The binder covers a largely helical surface of its target, a bacterial DUF4145 domain-containing protein. Nonpolar side chains fill the middle of this surface, with charged residues and loops around its edges. The binder is a 65-residue miniprotein that lays two helices across it.

Target sequence: MLSDITDTHQRSFLQEAVDCYEIGAKRASIVLAWILTMNHLYQYIYKYKKNEFDAVLLANTDKRVKISKLTSIDDFTEIPEGKFIEFCRTAKLITNDVRKILEEKLGTRNSSAHPSGISISELKATEFIQDLIENVVLKYKI

Starting binder sequence: MSEESKRLIPFFNRLLAQFVKQYGKDIEDSGGDVEERLAFEAKLIAEATAVFLRYLARVEARARQ

Predicted complex (target, then binder):
């Protein structure tokens, strides 16, 4: 996305998700922050790193991934999110520190999206969103 | 409605479609409580939509100022 318009909307929407935290929408805010971050990375890779990512797709042997090439940005949703993070690291499109952050946050997203009864603290939800903005969205700019 | 809001609606709809697709895969992979997981998904979608509508209202308010 273009930095001014798209970054402004993503950051503002993420800030609104934090603000809606007070109405008890903590789980939805975590889910939204995650999907906005994934969408940001999809756009970043498709625009700047498609050839590198396609090379990893072509070399992939995991049967859960059914595509061998990106034909549109929507093709990213054919890749399980854990495999997407793995492919990003294999193609060296993200640092190993960012891979660790994304894997940890994926675990938190999964816990938040499960009807487990586990409570999500205000501090944890805020930290989740800020970590993704600072370490992913702002680091890999479109 | 402002032009900014008109662009935001299809963007949000695409994010929801992305979520539904990925969450559907997670349900299939878990192999369990499909009905409970789908009901919870509907709740998450409703809450996410509420967050988006608040954001959209702020965008529209700024456009009038």
């Amino acid at each position: 996305m273009l930095s001014d318009i798209t970054d402004t909307h993503q950051r503002s929407f993420l800030q609104e998700a934090v603000d809606c935290y007070e109405i008890g929408a903590k789980r939805a805010s975590i889910v939204l922050a995650w999907i906005l971050t994934m969408n940001h990375l999809y756009q970043y890779i498709y625009k700047y790193k498609k050839n590198e990512f396609d090379a990893v797709l072509l070399a992939n042997t995991d049967k859960r991934v059914k595509i061998s090439k990106l034909t549109s940005i929507d093709d990213f949703t054919e890749i399980p999110e854990g495999k997407f993070i793995e492919f990003c690291r294999t193609a060296k499109l993200i640092t190993n520190d960012v891979r660790k952050i994304l894997e940890e946050k994926l675990g938190t997203r999964n816990s938040s999206a499960h009807p487990s009864g586990i409570s999500i603290s205000e501090l944890k939800a805020t930290e989740f969103i800020q970590d993704l903005i600072e370490n992913v969205v702002l680091k890999y700019k479109i | 409605m402002s032009e900014e809001s008109k662009r935001l609606i299809p963007f949000f709809n695409r994010l929801l479609a992305q979520f539904v697709k990925q969450y559907g895969k997670d349900i299939e992979d878990s192999g369990g409580d499909v009905e409970e997981r789908l009901a919870f998904e509907a709740k998450l979608i409703a809450e996410a939509t509420a967050v988006f509508l608040r954001y959209l209202a702020r965008v529209e308010a700024r456009a009038r100022q």

All structures here are computed, and each outcome reflects a prediction about the interface rather than a measured affinity. Each step makes a substitution in the current lead, initially the starting design, and is compared with that lead.

## Step 1: E4T

Glu4, near the start of binder helix 1, rests against target His9 and forms a hydrogen bond with it. With E4T, predicted affinity is essentially unchanged, and the starting design remains the lead. Thr4 still touches His9 without the hydrogen bond, which suggests that this bond contributes little.

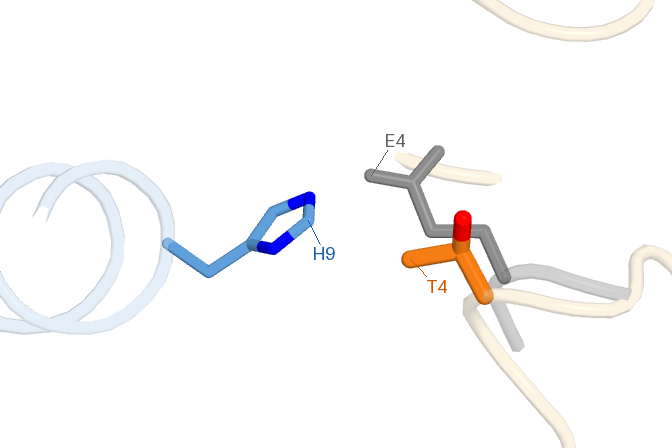
E4T beside target His9, with the old side chain in gray, the new one in orange and the target in blue. The close-ups each come from a single predicted structure, whose polar contacts are dashed; some don't hold up in repeat predictions, and the text doesn't count them.

## Step 2: F40R

Phe40, on binder helix 2, lies against target Ala113, His114 and Pro115, where a helix gives way to a loop. F40R is strongly disfavored by the calculation. The variant has no reliably predicted binding position, perhaps because a charged guanidinium group is a poor partner for the nonpolar surfaces of alanine and proline.

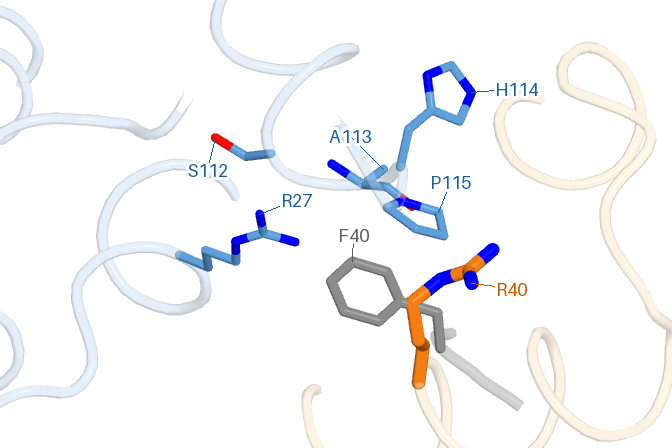
F40R with target Arg27 and Ser112 through Pro115.

## Step 3: E36M

One turn earlier on helix 2, binder Glu36 touches target Pro115. E36M underperforms in silico and is set aside. Its contacts cannot be assigned with confidence. Methionine could in principle pack against proline, so the loss may have more to do with removing the negative charge.

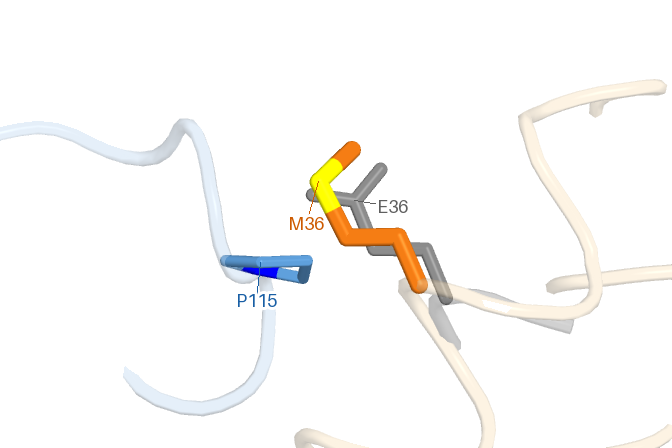
E36M next to target Pro115.

## Step 4: Q18N

Gln18, on binder helix 1, contacts target Ile35. Shortening it with Q18N gives a poorer predicted binder, whose placement on the target is uncertain. Asparagine keeps the polar amide but has one less methylene group, and so probably offers Ile35 less nonpolar surface.

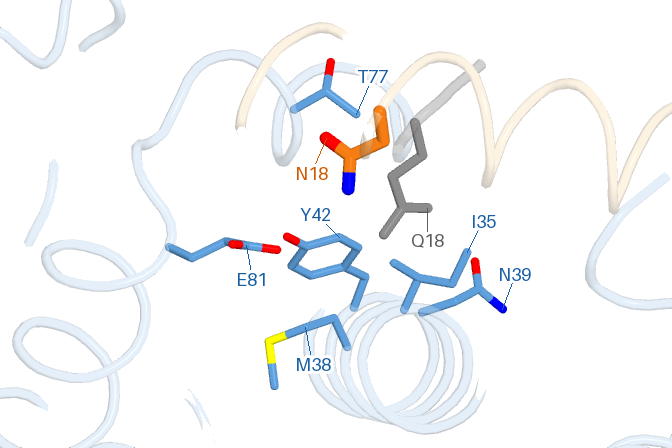
Q18N among target residues including Ile35, Asn39 and Tyr42.

## Step 5: Y55L

Binder Tyr55, late in helix 2, forms a hydrogen bond with target His9 and covers target Ser12, Phe13 and Glu16. Predicted affinity decreases sharply with Y55L, and no dependable arrangement of the complex emerges. Leucine lacks both the hydroxyl group and the broad ring, and either loss could be responsible.

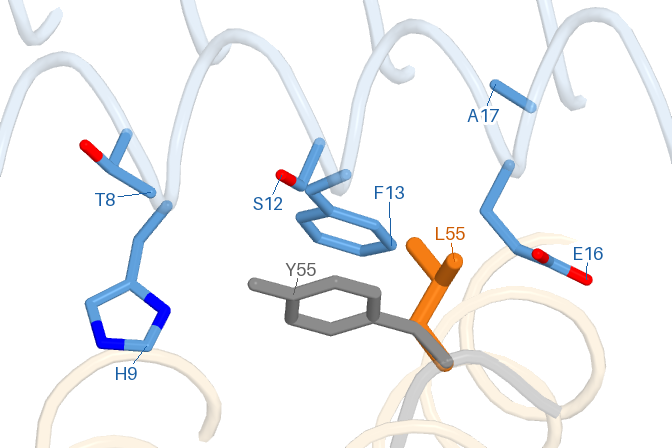
Y55L laid onto the earlier design's pose, with target His9, Ser12, Phe13 and Glu16.

## Step 6: F40L

F40L places a branched aliphatic side chain where the binder's Phe40 meets target Ala113, His114 and Pro115. The variant is a much poorer predicted binder and cannot be placed with confidence. Nonpolar character alone is apparently insufficient here, and leucine may lack the reach to span this patch.

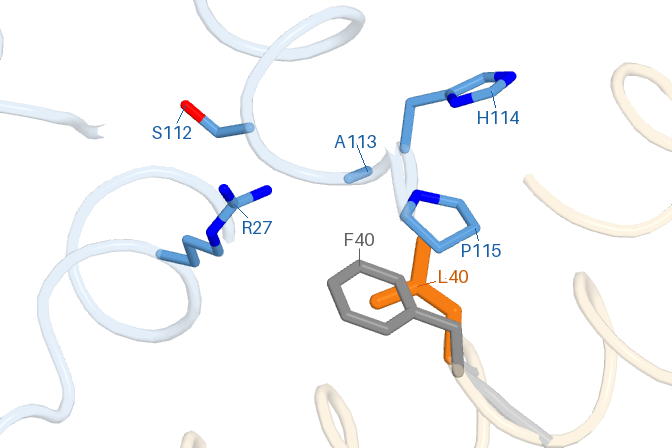
F40L superimposed on the earlier design's pose, near target Ala113, His114 and Pro115.

## Step 7: E36K

E36K reverses the charge of binder Glu36, the neighbor of target Pro115. The calculation strongly disfavors it and leaves the binding geometry unresolved. A loss with neutral methionine and a larger one with positive lysine suggest a preference for negative charge. Glu36 has no modelled salt bridge to the target, however, so its contacts do not explain the trend.

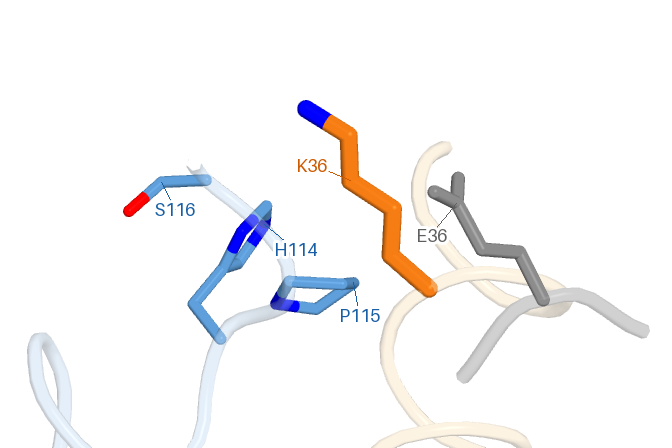
E36K laid onto the earlier design's pose, with target His114, Pro115 and Ser116.

## Step 8: A48Y

Ala48, in the middle of binder helix 2, touches target Leu32 with its methyl group. A48Y underperforms the current lead in silico. No trustworthy contacts are available for the tyrosine, but its rigid ring and polar tip may be hard to accommodate on this nonpolar part of the target.

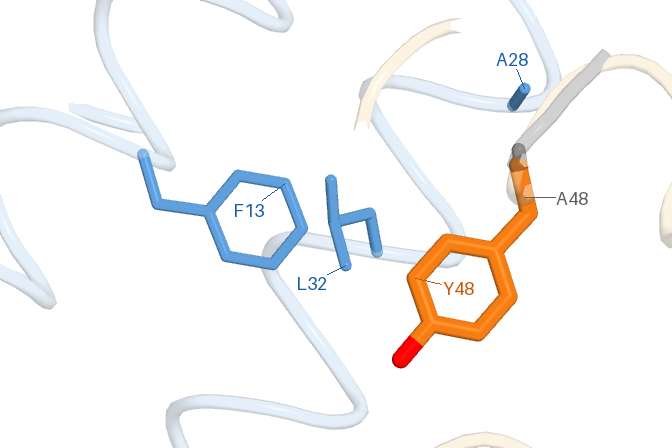
A48Y with target Phe13, Ala28 and Leu32.

## Step 9: Q18L

Q18L exchanges the amide of binder Gln18, which lies against target Ile35, for a branched hydrocarbon. Predicted affinity increases greatly, and the variant becomes the current lead.

Leu18 contacts both Ile35 and Asn39 of the target. Binder Arg14 gains a hydrogen bond to target Asn39 and a salt bridge to target Asp74, while binder Lys25 pairs with target Glu78. Binder Glu4 and Val51 lose their packing against target His9 and Leu32, respectively, and binder Arg58 loses its salt bridge to target Asp19. Leucine and asparagine are similar in size yet have opposite effects, so better nonpolar coverage of Ile35 is the likely benefit.

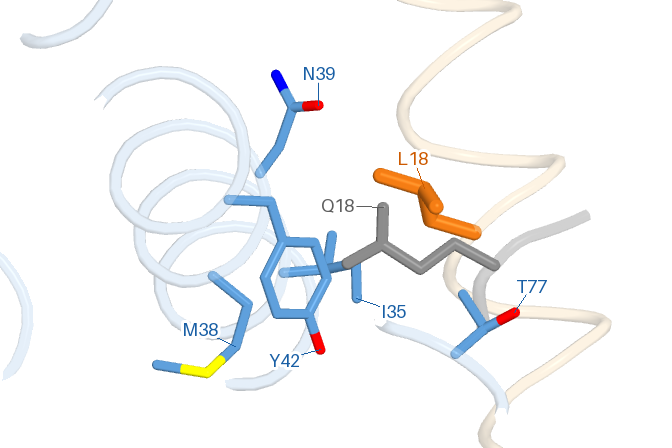
Q18L with target Ile35, Met38, Asn39, Tyr42 and Thr77.

## Step 10: R37W

Arg37, on binder helix 2, runs alongside target His114 and Pro115. Adding R37W to the Q18L lead produces a far poorer predicted binder, with no well-defined placement. A bulky indole may be unable to follow the loop as flexible arginine does, although the lost charge could also matter.

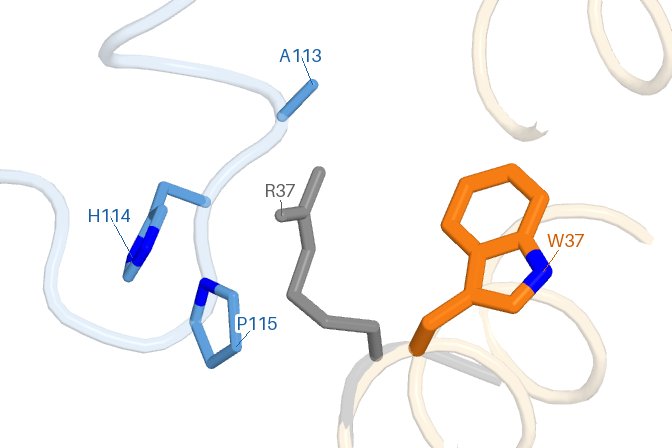
R37W overlaid on the earlier design's pose, beside target Ala113, His114 and Pro115.

## Step 11: A48M

A48M lengthens the side chain of binder Ala48, whose only target partner is Leu32. It is favored by the calculation, making Q18L+A48M the current lead. Met48 reaches target Val31 as well as Leu32. Binder Leu18 also gains contact with target Tyr42, and binder Leu44 with target Ala28. Given the tyrosine result, the site seems to have spare room that a flexible nonpolar chain fills better than a rigid ring.

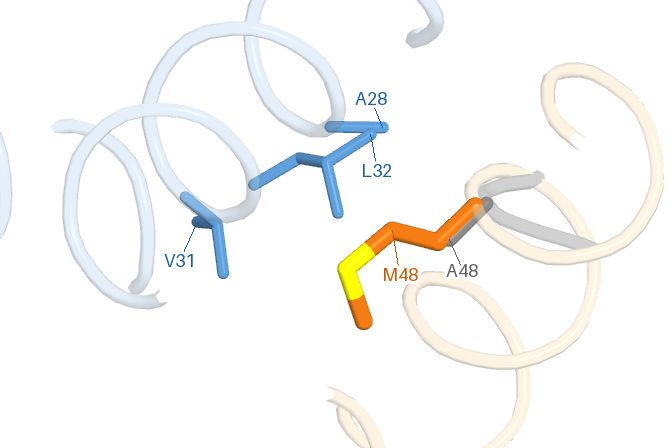
A48M with target Ala28, Val31 and Leu32.

## Step 12: F40M

In the current lead, binder Phe40 touches target Arg27, Ala113, His114 and Pro115. F40M is neither favored nor disfavored to any clear degree and is not carried forward. Met40 keeps the contacts with Ala113 and Pro115, and binder Arg37 gains a hydrogen bond to His114. In this background, the new bond may offset the reduced packing.

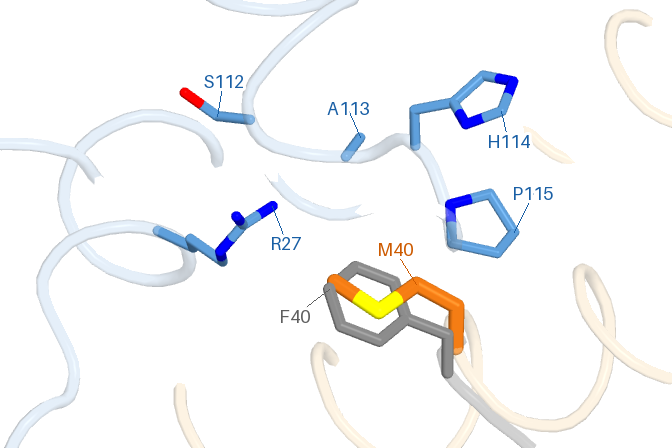
F40M with target Arg27 and Ser112 through Pro115.

## Step 13: R14M

Arg14, on binder helix 1, now contacts target Leu2 and Asn39, forming a hydrogen bond with the latter. R14M underperforms by a wide margin in silico, and its contacts are uncertain. Methionine resembles the aliphatic stem of arginine, so the missing charged, hydrogen-bonding tip is a plausible cause.

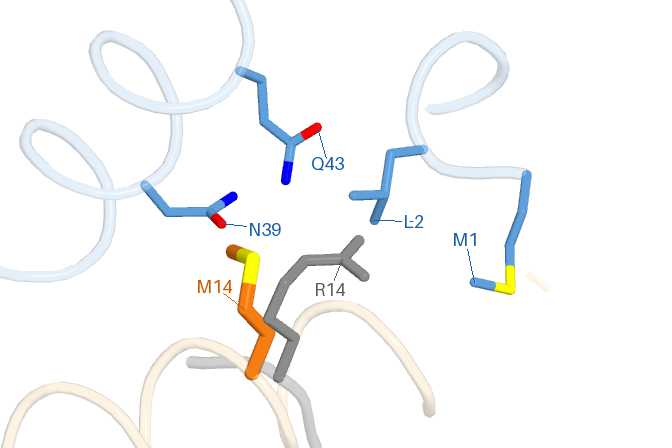
R14M laid onto the earlier design's pose, with target Met1, Leu2, Asn39 and Gln43.

## Step 14: Q22K

Binder Gln22 sits against target Glu81, and Q22K introduces a positive charge at this helix 1 position. Predicted affinity decreases steeply, and the model does not settle on a reliable complex. The Glu81 contact does not explain this result, since lysine could in principle pair with it. An adjacent opposite charge is no guarantee of a useful salt bridge.

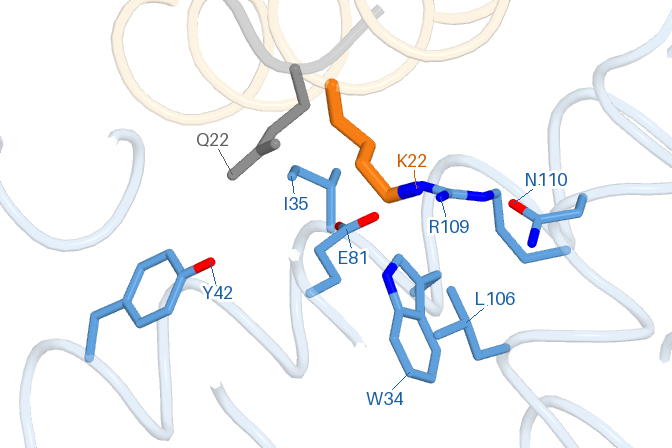
Q22K superimposed on the earlier design's pose, among target residues including Tyr42, Glu81 and Arg109.

## Step 15: Y23F

Tyr23, on binder helix 1, leans on target Ala113 and forms a hydrogen bond with its backbone. Y23F, which removes only the hydroxyl group, is disfavored by the calculation. Phe23 merely grazes Ala113, and binder Arg37 loses contact with target Pro115, though binder Val51 regains target Leu32. The hydroxyl probably helps hold this end of the binder against the target.

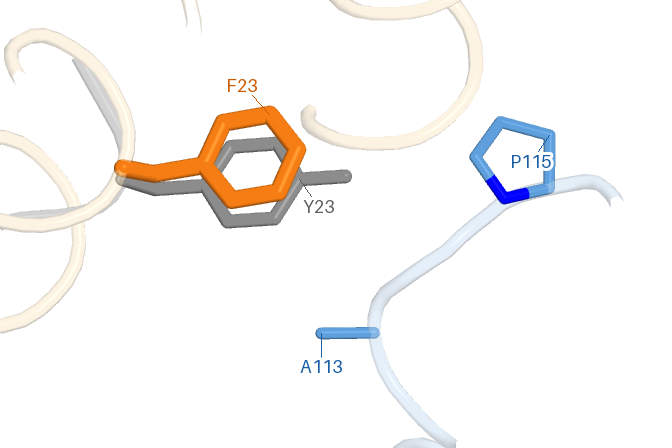
Y23F near target Ala113 and Pro115.

## Step 16: V51I

Val51, on binder helix 2, contacts target Phe13, Glu16 and Ala17. V51I outperforms the current lead in silico, and Q18L+A48M+V51I is carried forward. Ile51 retains those partners and extends to target Cys20, Ala28 and Leu32. Binder Phe11 also picks up target Gln10, while binder Tyr55 loses a hydrogen bond to target His9. The extra carbon appears to fill a mostly nonpolar recess between target helices.

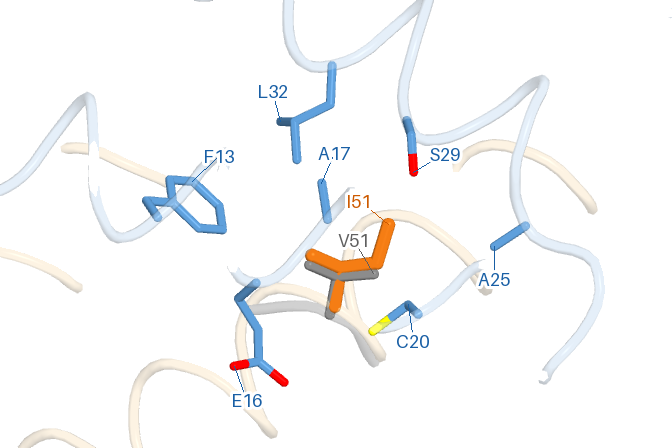
V51I among target residues including Phe13, Glu16, Ala17, Cys20 and Leu32.

## Step 17: F40M

F40M is now made in the lead containing Ile51, where binder Phe40 covers target Ala113, His114 and Pro115. This time the variant is a much poorer predicted binder and has no credible placement. The background differs from that of step 12 only by V51I, about three helical turns away, and the contacts do not account for the difference. Tolerance of a substitution in one design need not transfer to a close relative.

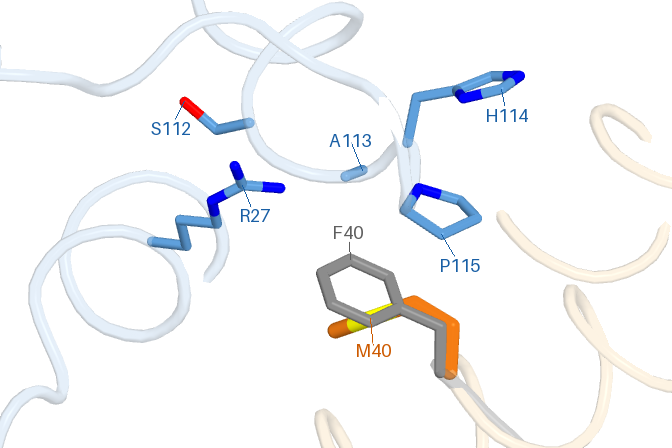
F40M laid onto the earlier design's pose, with target Arg27, Ala113, His114 and Pro115.

## Step 18: F40W

F40W enlarges the binder's aromatic ring facing target Ala113, His114 and Pro115. It is heavily disfavored by the calculation, which gives no firm picture of the new contacts. Tryptophan may be too broad for the site. Together with the other substitutions here, this suggests that shape matters as well as nonpolar or aromatic character.

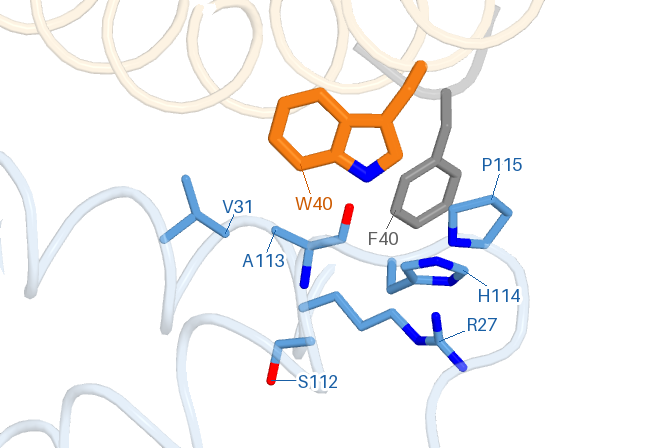
F40W overlaid on the earlier design's pose, with target Arg27, Val31 and Ser112 through Pro115.

## Step 19: I51R

Binder Ile51 sits among target Phe13, Glu16, Ala17, Cys20, Ala28 and Leu32. With I51R, predicted affinity decreases greatly, and the lead keeps its isoleucine.

Arg51 instead lies against target Ala25 and Ser29, forming hydrogen bonds with Ser29 and the backbone of Ala25. Binder Glu47 shifts from target Ala28 to Gly24, binder Leu44 leaves target Val31, and the salt bridge between binder Lys25 and target Glu78 is lost. The new hydrogen bonds probably cannot repay the lost packing and the cost of bringing a charge into nonpolar surroundings.

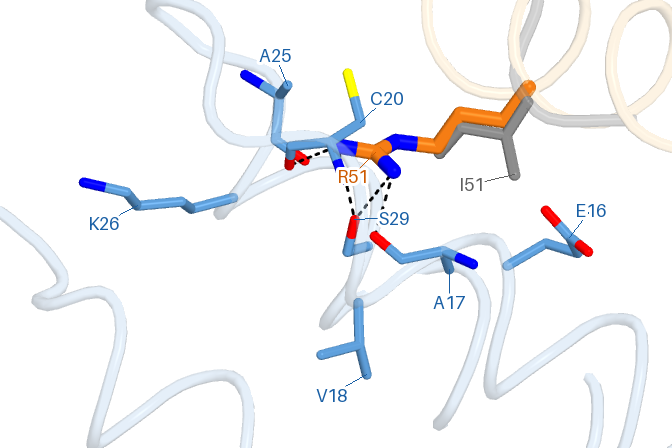
I51R among target residues including Glu16, Cys20, Ala25 and Ser29.

## The final design

The best design in the series is Q18L+A48M+V51I. It is a far better predicted binder than the starting design, and its interface is modelled with confidence.

Final binder sequence: MSEESKRLIPFFNRLLALFVKQYGKDIEDSGGDVEERLAFEAKLIAEMTAIFLRYLARVEARARQ

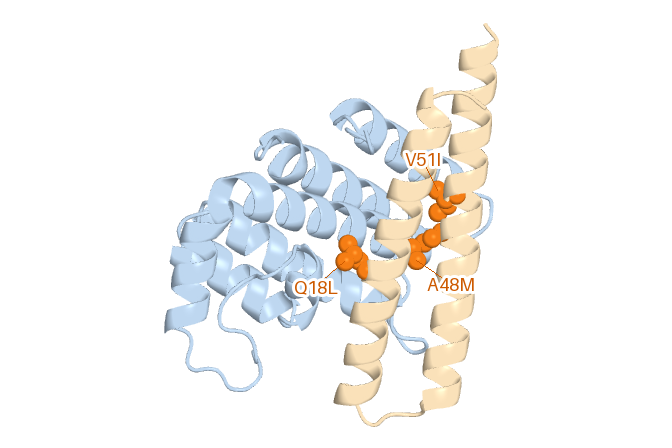
The whole final complex, with the target in pale blue, the binder in pale orange and the side chains that differ from the start as orange spheres.

## What the target wants from a binder

The predictions favor well-fitted nonpolar side chains over the target's central helices. These are binder Leu18 against target Ile35, Asn39 and Tyr42, flexible binder Met48 over target Ala28, Val31 and Leu32, and binder Ile51 between target Phe13, Cys20 and Leu32. Binder Phe11, Phe12, Leu15, Phe19, Leu44 and Phe52 complete this face, though their individual contributions are untested.

On either side of this center, the calculation prefers particular aromatic residues. Phenylalanine is the most dependable choice at binder position 40, against target Ala113 through Pro115. Tyrosine is preferred at binder positions 23 and 55. In the final model, Tyr23 forms a hydrogen bond with the backbone of target Ala113, and Tyr55 with target Ser12 and the backbone of His9.

Around the rim, the predictions favor keeping binder Gln22, which ends up hydrogen-bonded to target Tyr42, and binder Glu36 and Arg37 beside target Pro115. Binder Arg14 is also preferred to methionine, although it is not among the final model's contacts, whereas position 4 accepts threonine.

The substitutions to avoid, according to the calculation, are those that put positive charge at binder positions 22, 36, 40 or 51, oversized rings at 37, 40 or 48, leucine in place of the rings at 40 or 55, or a polar amide at 18.